# Minibinder variants against an acyl carrier protein

The target is an acyl carrier protein from Actinomycetes.

Target sequence: MLTHDAKGPIDMFEVLREILVGKLKIPPAEISPGATPDGVDLDSLAIVELSMVLEKELGVAVSEDEIKQAATLGDLAQLMARRSTKV

Starting binder sequence: PSPRERVAEAGKNLARAFLSAGGESDQPIDTSPKNPYAVNLIDAARGLRPRTEAVRRGRDRLLAVLSNPRSTFDDFRSAYRELTRALKAEQ

Predicted structure:
Amino acid sequence: MLTHDAKGPIDMFEVLREILVGKLKIPPAEISPGATPDGVDLDSLAIVELSMVLEKELGVAVSEDEIKQAATLGDLAQLMARRSTKV
Amino acid sequence: PSPRERVAEAGKNLARAFLSAGGESDQPIDTSPKNPYAVNLIDAARGLRPRTEAVRRGRDRLLAVLSNPRSTFDDFRSAYRELTRALKAEQ
């Protein structure tokens, strides 16, 4: 039985946030589940990089178009969770 | 396509080629004249007609990165981002 303090097994939004901050150098204060890709200045290069990082490091296949079309970063994290095949 | 659009597309193509080949952010990009992606981006950047100091500075910085064989992908990202931000502001 799990307590209330756990984030769950894998918090895909936190994974996404670490990529955005660490690799793409987006200010951490701008990143929230309600933020939009455009609102955090996720430019076309950053979208290419993110798609590649997700595939190579996480085995998560999310296309550039799917990242560009995500309504929010939270929605993108949900898509990442759905596309995550296994541990 | 506008000069700004050509820069954006050429930058994406260079990034795709580098990352697809397994490139890491701290590794040098291929700036040689044999790399069509670098050549295309250089040509696109040279086609810009800066209307602001920010765009002129960003173009010159990107061109310097693309002419230096020691430039890393981190250097390229930083220069590309500065230029594209300046272009959006000039719009």
């Amino acid at each position: 039985m799990l307590t209330h303090d756990a984030k769950g097994p894998i918090d895909m939004f936190e994974v996404l946030r670490e990529i955005l901050v660490g690799k793409l150098k987006i200010p951490p204060a701008e990143i929230s589940p309600g933020a939009t890709p455009d609102g955090v200045d996720l430019d076309s290069l950053a979208i290419v990089e993110l798609s590649m990082v997700l595939e190579k490091e996480l085995g998560v296949a999310v296309s550039e178009d799917e990242i560009k079309q995500a309504a929010t970063l939270g929605d993108l994290a949900q898509l990442m969770a759905r596309r995550s095949t296994k541990v | 396509p506008s000069p700004r659009e050509r820069v954006a597309e050429a930058g994406k193509n260079l990034a795709r080629a580098f990352l697809s080949a397994g490139g890491e952010s701290d590794q040098p990009i291929d700036t040689s004249p044999k790399n069509p992606y670098a050549v295309n981006l250089i040509d696109a950047a040279r086609g810009l007609r800066p209307r602001t100091e920010a765009v002129r500075r960003g173009r010159d910085r990107l061109l310097a990165v693309l002419s230096n064989p020691r430039s890393t992908f981190d250097d390229f990202r930083s220069a590309y981002r500065e230029l594209t931000r300046a272009l959006k502001a000039e719009q």

All structures and binding outcomes here are computed predictions, not measurements.

## Around target Leu45 and Glu49

The first variant is Arg77→Leu/Lys88→Arg, both on binder helix 4. Arg77 lies against target Leu45 and Glu49 and forms a salt bridge with the latter, while Lys88 only grazes target Asp38 and Asp41. Following these changes, predicted binding is greatly reduced, and the start remains the running best. The variant cannot be placed reliably on the target. Loss of the salt bridge is a plausible cause, but the two changes are not separated.

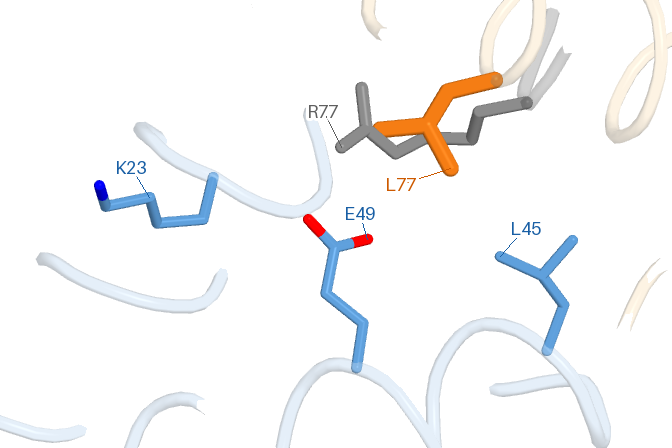
Arg77→Leu near target Lys23, Leu45 and Glu49, with the old side chain gray, the new one orange and target residues blue. Throughout, dashed lines are the polar contacts of just the one model drawn; only those that persist from model to model count as bonds in the text.

Next is Ala8→Gly/Phe73→Ala. Ala8, on binder helix 1, brushes target Ser44, and Phe73, on helix 4, rests against target Glu49. The prediction places this pair below the running best. Neither new residue keeps a steady contact. Binder Phe76 leaves target Leu45, binder Tyr80 loses its hydrogen bond to target Ser44, and binder Arg81 trades the target's Leu24 backbone for a salt bridge with Glu49. Removing the ring may unsettle the packing, and glycine may loosen helix 1.

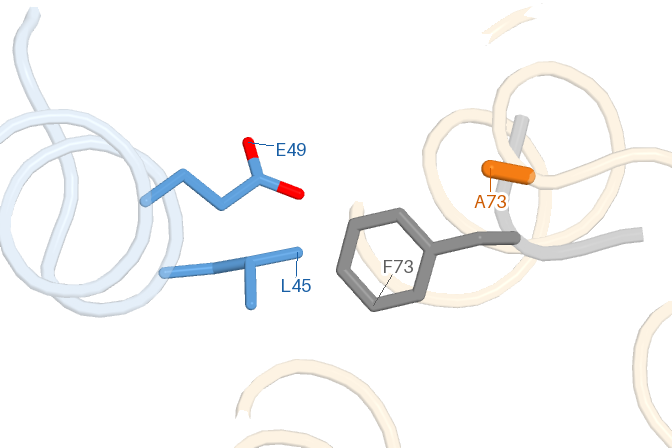
Phe73→Ala with target Leu45 and Glu49.

Phe73→Ile/Arg77→Tyr replaces two binder residues that meet target Glu49. Together the changes make modelled binding weaker. Ile73 has no lasting contact, and Tyr77 touches target Leu45 alone. Binder Arg81 shifts from target Leu24 to Leu45, and the binder again loses its Phe76 packing and Tyr80 hydrogen bond. A neutral tyrosine probably cannot stand in for arginine beside the glutamate, though Ile73 may share the blame.

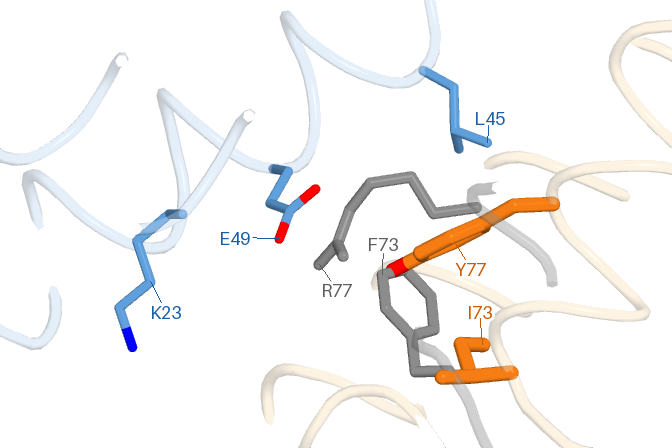
Arg77→Tyr and Phe73→Ile with target Lys23, Leu45 and Glu49.

Ser25→Pro alters a binder loop residue that just reaches target Glu49. Compared with the running best, it produces about equivalent predicted binding and is not kept. Proline makes no steady contact, suggesting that the serine's light touch contributes little.

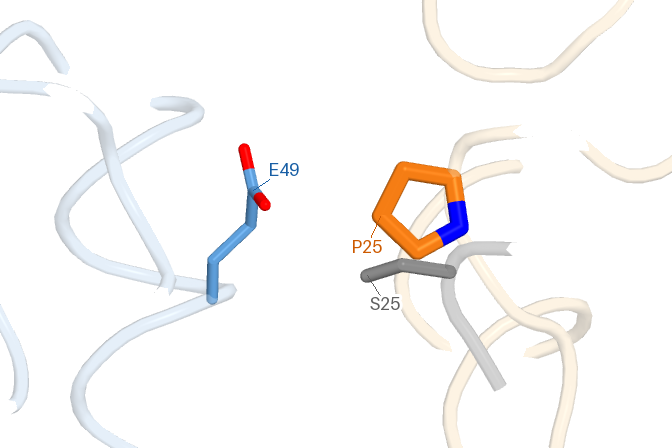
Ser25→Pro beside target Glu49.

## Around target Asp43, Ser44 and Leu45

In Glu9→Met/Tyr80→Phe, binder Glu9 on helix 1 has no regular target partner, while Tyr80 on helix 4 hydrogen-bonds to target Ser44 and leans on Leu45. The expectation from modelling is that the pair strengthens binding greatly, and it becomes the running best.

Met9 still has no steady partner, and Phe80 lies against target Asp43 and Leu45. The backbone of binder Ala8 now hydrogen-bonds to target Ser44, and binder Ala15 and Phe73 join the packing around target Leu45. Removing the hydroxyl may free the serine for a new partner and let both helices close around the leucine. The contacts point toward Phe80, but no variant separates it from Met9.

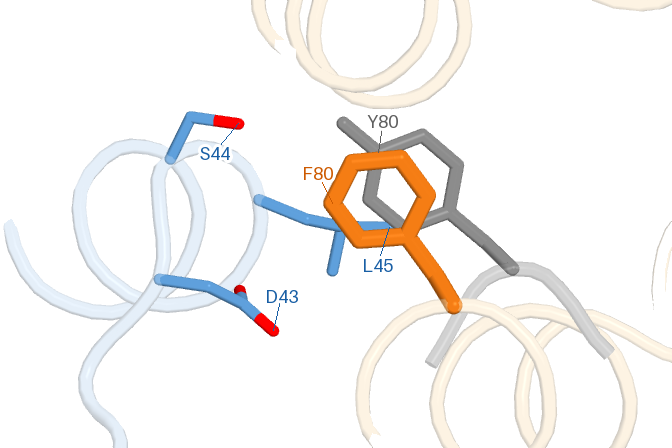
Tyr80→Phe with target Asp43, Ser44 and Leu45.

On that background comes Phe76→Trp/Arg81→Ala, in binder helix 4. Phe76 touches target Leu45, and Arg81 hydrogen-bonds to the backbone of target Leu24 and Lys25. Predicted binding after these changes: sharply reduced. No dependable bound arrangement emerges. Tryptophan may crowd the leucine and alanine cannot supply the side-chain hydrogen bonds, so either could be responsible.

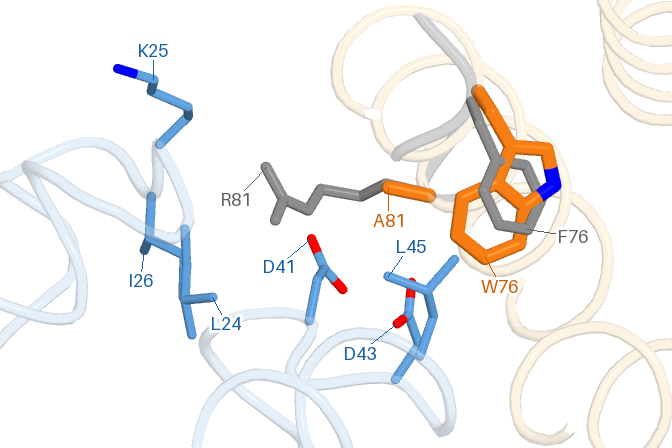
Arg81→Ala and Phe76→Trp laid onto the earlier design's pose, near target Leu24, Lys25, Asp41 and Leu45.

Lys12→Arg changes a residue on binder helix 1 that lies across target Ser44 and Val48. Following this change, computed binding is greatly reduced. Arginine touches the same residues, but the hydrogen bond from binder Ala8 to target Ser44 disappears. Since the charge is unchanged, the bulkier end group may be holding helix 1 away from the target.

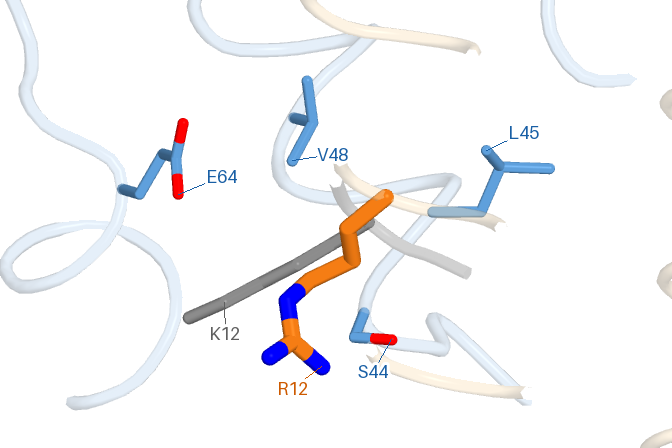
Lys12→Arg with target Ser44, Leu45, Val48 and Glu64.

Lys12→Ala shortens that same side chain over target Ser44 and Val48. The calculation ranks it above the running best, and it is carried forward. Ala12 keeps the Ser44 contact and gives up Val48, while binder Thr84 gains a hydrogen bond to target Asp43. A small residue here probably lets the binder seat better, which outweighs the lost contact.

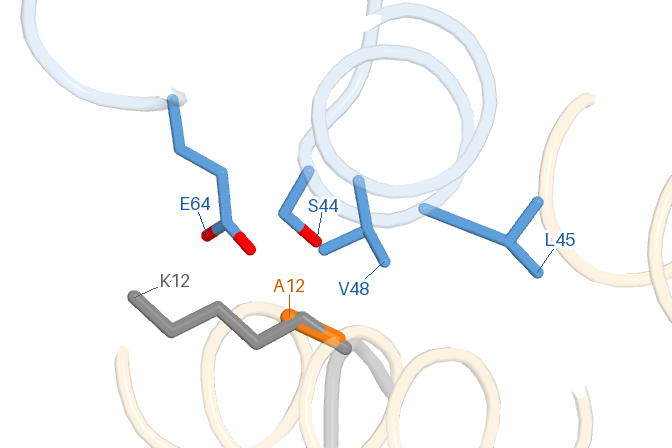
Lys12→Ala with target Ser44, Leu45, Val48 and Glu64.

Arg77→Asp reverses a binder charge. In the running best, Arg77 hydrogen-bonds to the backbone of target Lys23, lies along Leu24 and Leu45, and pairs with Glu49. The change makes predicted binding far weaker. There is no trustworthy complex to inspect, but aspartate is probably too short to span those partners and would be repelled by the glutamate.

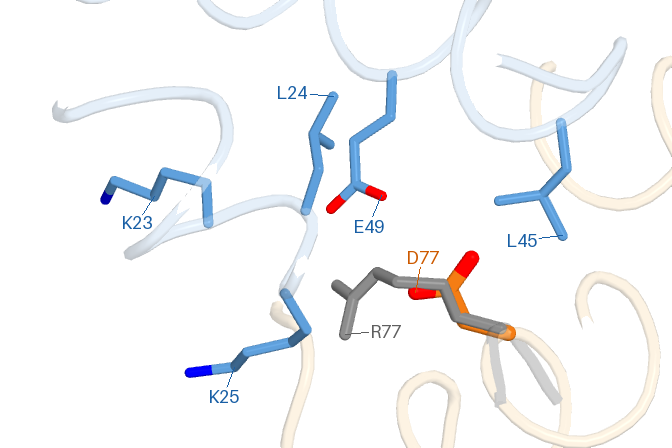
Arg77→Asp laid onto the earlier design's pose, with target Lys23, Leu24, Leu45 and Glu49.

## The acidic stretch from target Asp38 to Asp43

Thr84→Ser removes a methyl group from a residue on binder helix 4 that both touches and hydrogen-bonds to Asp43, in a target loop. Against the running best, it gives roughly equivalent modelled binding, and Thr84 stays. Serine keeps the touch without the hydrogen bond, so that bond alone seems unlikely to explain the gain from Ala12.

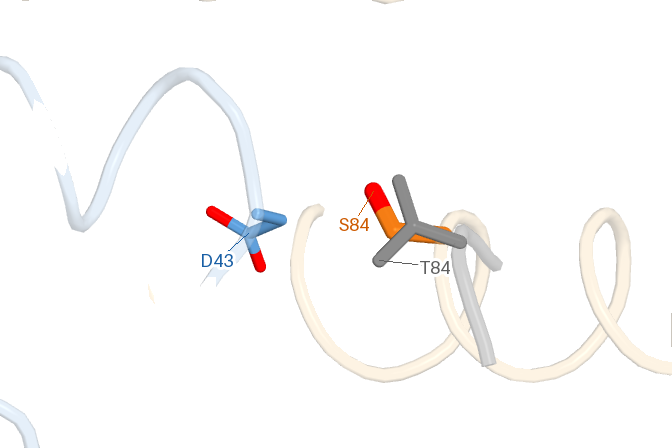
Thr84→Ser beside target Asp43.

Lys88→Leu lies farther along the binder helix, where lysine now forms salt bridges with target Asp38 and Asp41 and a hydrogen bond to the Asp38 backbone. The change is expected to leave binding about the same and is not adopted. Leu88 makes no steady contact, binder Thr84 loses its hydrogen bond, and binder Arg85 loses its packing against target Asp41. Binder Arg81, however, gains packing against that aspartate and a hydrogen bond to the target's Lys25 backbone. This may compensate, or salt bridges at the rim may simply be worth little in water.

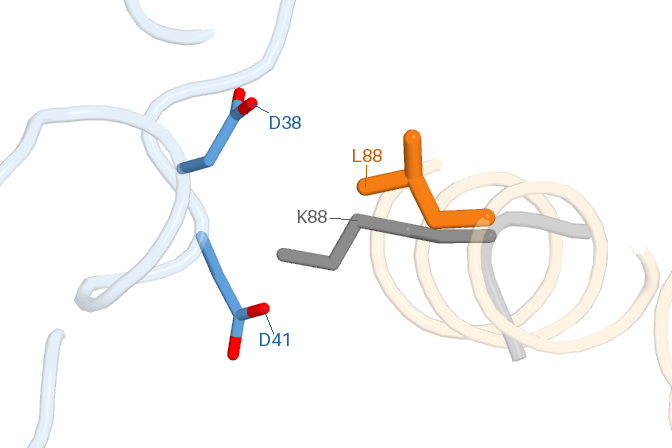
Lys88→Leu with target Asp38 and Asp41.

## Where binder helices 1 and 4 meet the target

Ala12→Lys/Thr84→Ser changes binder residues that rest on target Ser44 and Asp43, respectively. Computed binding after the pair: reduced. Lys12 reaches target Val48 again as well as Ser44, and Ser84 touches target Asp43 without a hydrogen bond. Because Thr84→Ser alone is about neutral, lysine is the likely cause. This fits a size preference at position 12, with alanine ahead of lysine and lysine ahead of arginine.

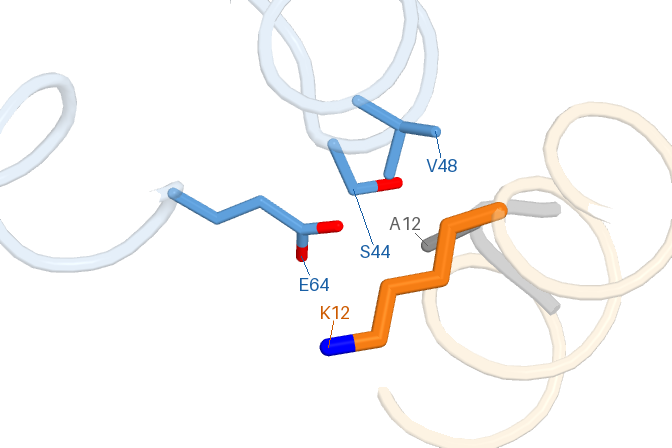
Ala12→Lys with target Ser44, Val48 and Glu64.

Arg77→His revisits the binder arginine that spans target Lys23, Leu24, Leu45 and Glu49. Following this change, predicted binding is reduced. Histidine still touches both leucines, but the bond to the Lys23 backbone is gone and a hydrogen bond replaces the Glu49 salt bridge. A new hydrogen bond from the backbone of binder Leu19 to target Lys56 does not make up the difference. The position appears to need both reach and positive charge, consistent with the leucine, tyrosine and aspartate variants.

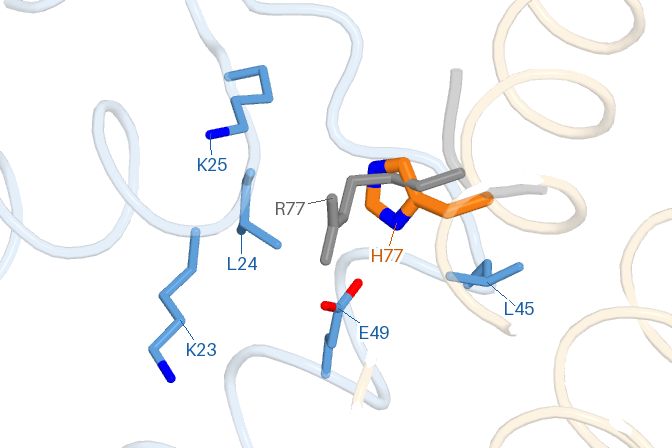
Arg77→His with target Lys23, Leu24, Leu45 and Glu49.

Arg85→Lys changes a residue on binder helix 4 that lies against target Asp41 and forms a salt bridge with it. Modelling puts the variant about level with the running best, so Arg85 stays. Lysine keeps both interactions, suggesting that either long, positive side chain suits this aspartate.

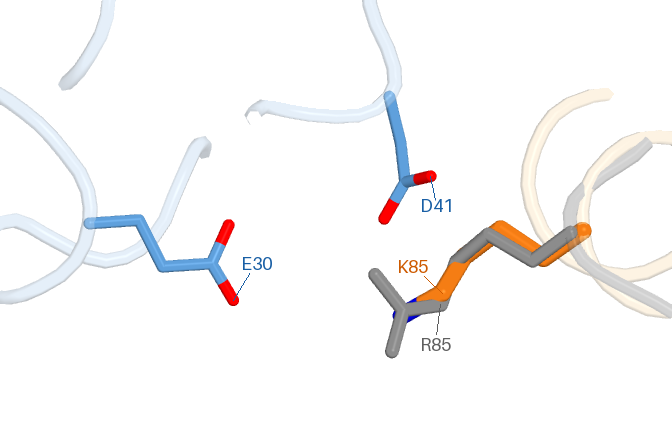
Arg85→Lys with target Glu30 and Asp41.

## Around target Met52

Ser20→Arg lengthens a residue on binder helix 1 that only skims target Met52. It makes predicted binding little different and is not kept. Arginine does settle against the methionine, but the extra contact may only repay the cost of restraining a flexible side chain.

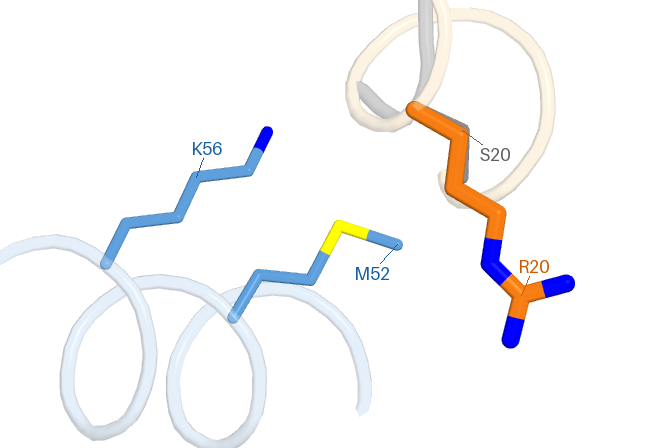
Ser20→Arg with target Met52 and Lys56.

Leu19→Glu replaces the neighbouring binder residue, which sits against target Glu49 and Met52. Compared with the running best, it produces looser computed binding. Glu19 keeps the Met52 contact and its backbone hydrogen-bonds to target Lys56, but its negative charge lies close to target Glu49. Repulsion between the two acids is the likely cost.

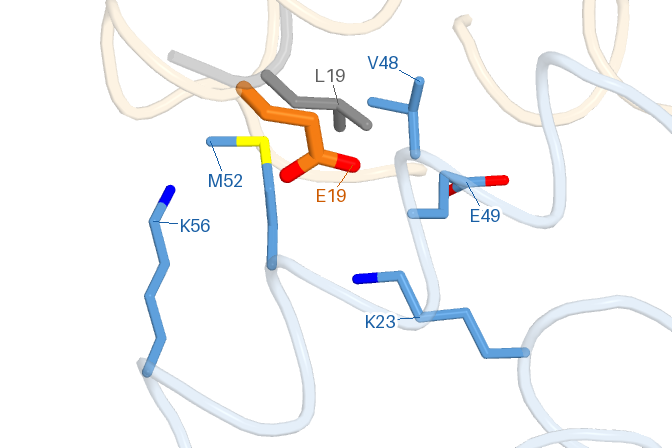
Leu19→Glu with target Lys23, Val48, Glu49, Met52 and Lys56.

## The whole interface

The best design overall carries Glu9→Met/Lys12→Ala/Tyr80→Phe. It is predicted to bind far better than the start, and its interface is modelled with confidence.

Final binder sequence: PSPRERVAMAGANLARAFLSAGGESDQPIDTSPKNPYAVNLIDAARGLRPRTEAVRRGRDRLLAVLSNPRSTFDDFRSAFRELTRALKAEQ

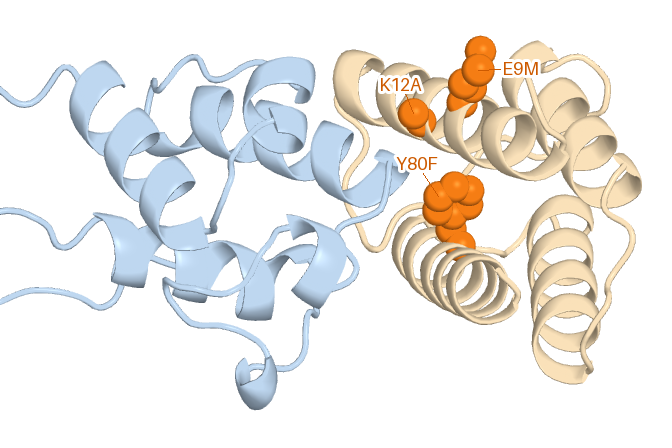
The final complex, with the target pale blue, the binder pale orange and side chains that differ from the start as orange spheres.

The predictions favor a nonpolar cradle around target Leu45, built from binder Ala15, Phe73, Phe76 and Phe80, although the gain with Phe80 is seen only alongside Met9. They favor a small side chain at binder position 12, with the Ala8 backbone bonded to target Ser44. At position 77 they prefer arginine, which combines packing, a backbone hydrogen bond and a salt bridge to target Glu49. Binder Leu19 covers target Glu49 and Met52, while binder Arg16, never varied, meets target Val48 and Glu64.

Binder Arg81, Thr84, Arg85 and Lys88 line the target's acidic stretch with polar and positive groups. This edge looks more forgiving, since Ser84, Lys85 and Leu88 are each tolerated singly.

The predictions disfavor long side chains at binder position 12, shorter or acidic replacements for Arg77, and negative charge at position 19. Shrinking Phe73, enlarging Phe76 and truncating Arg81 also look risky, though that evidence comes only from paired changes.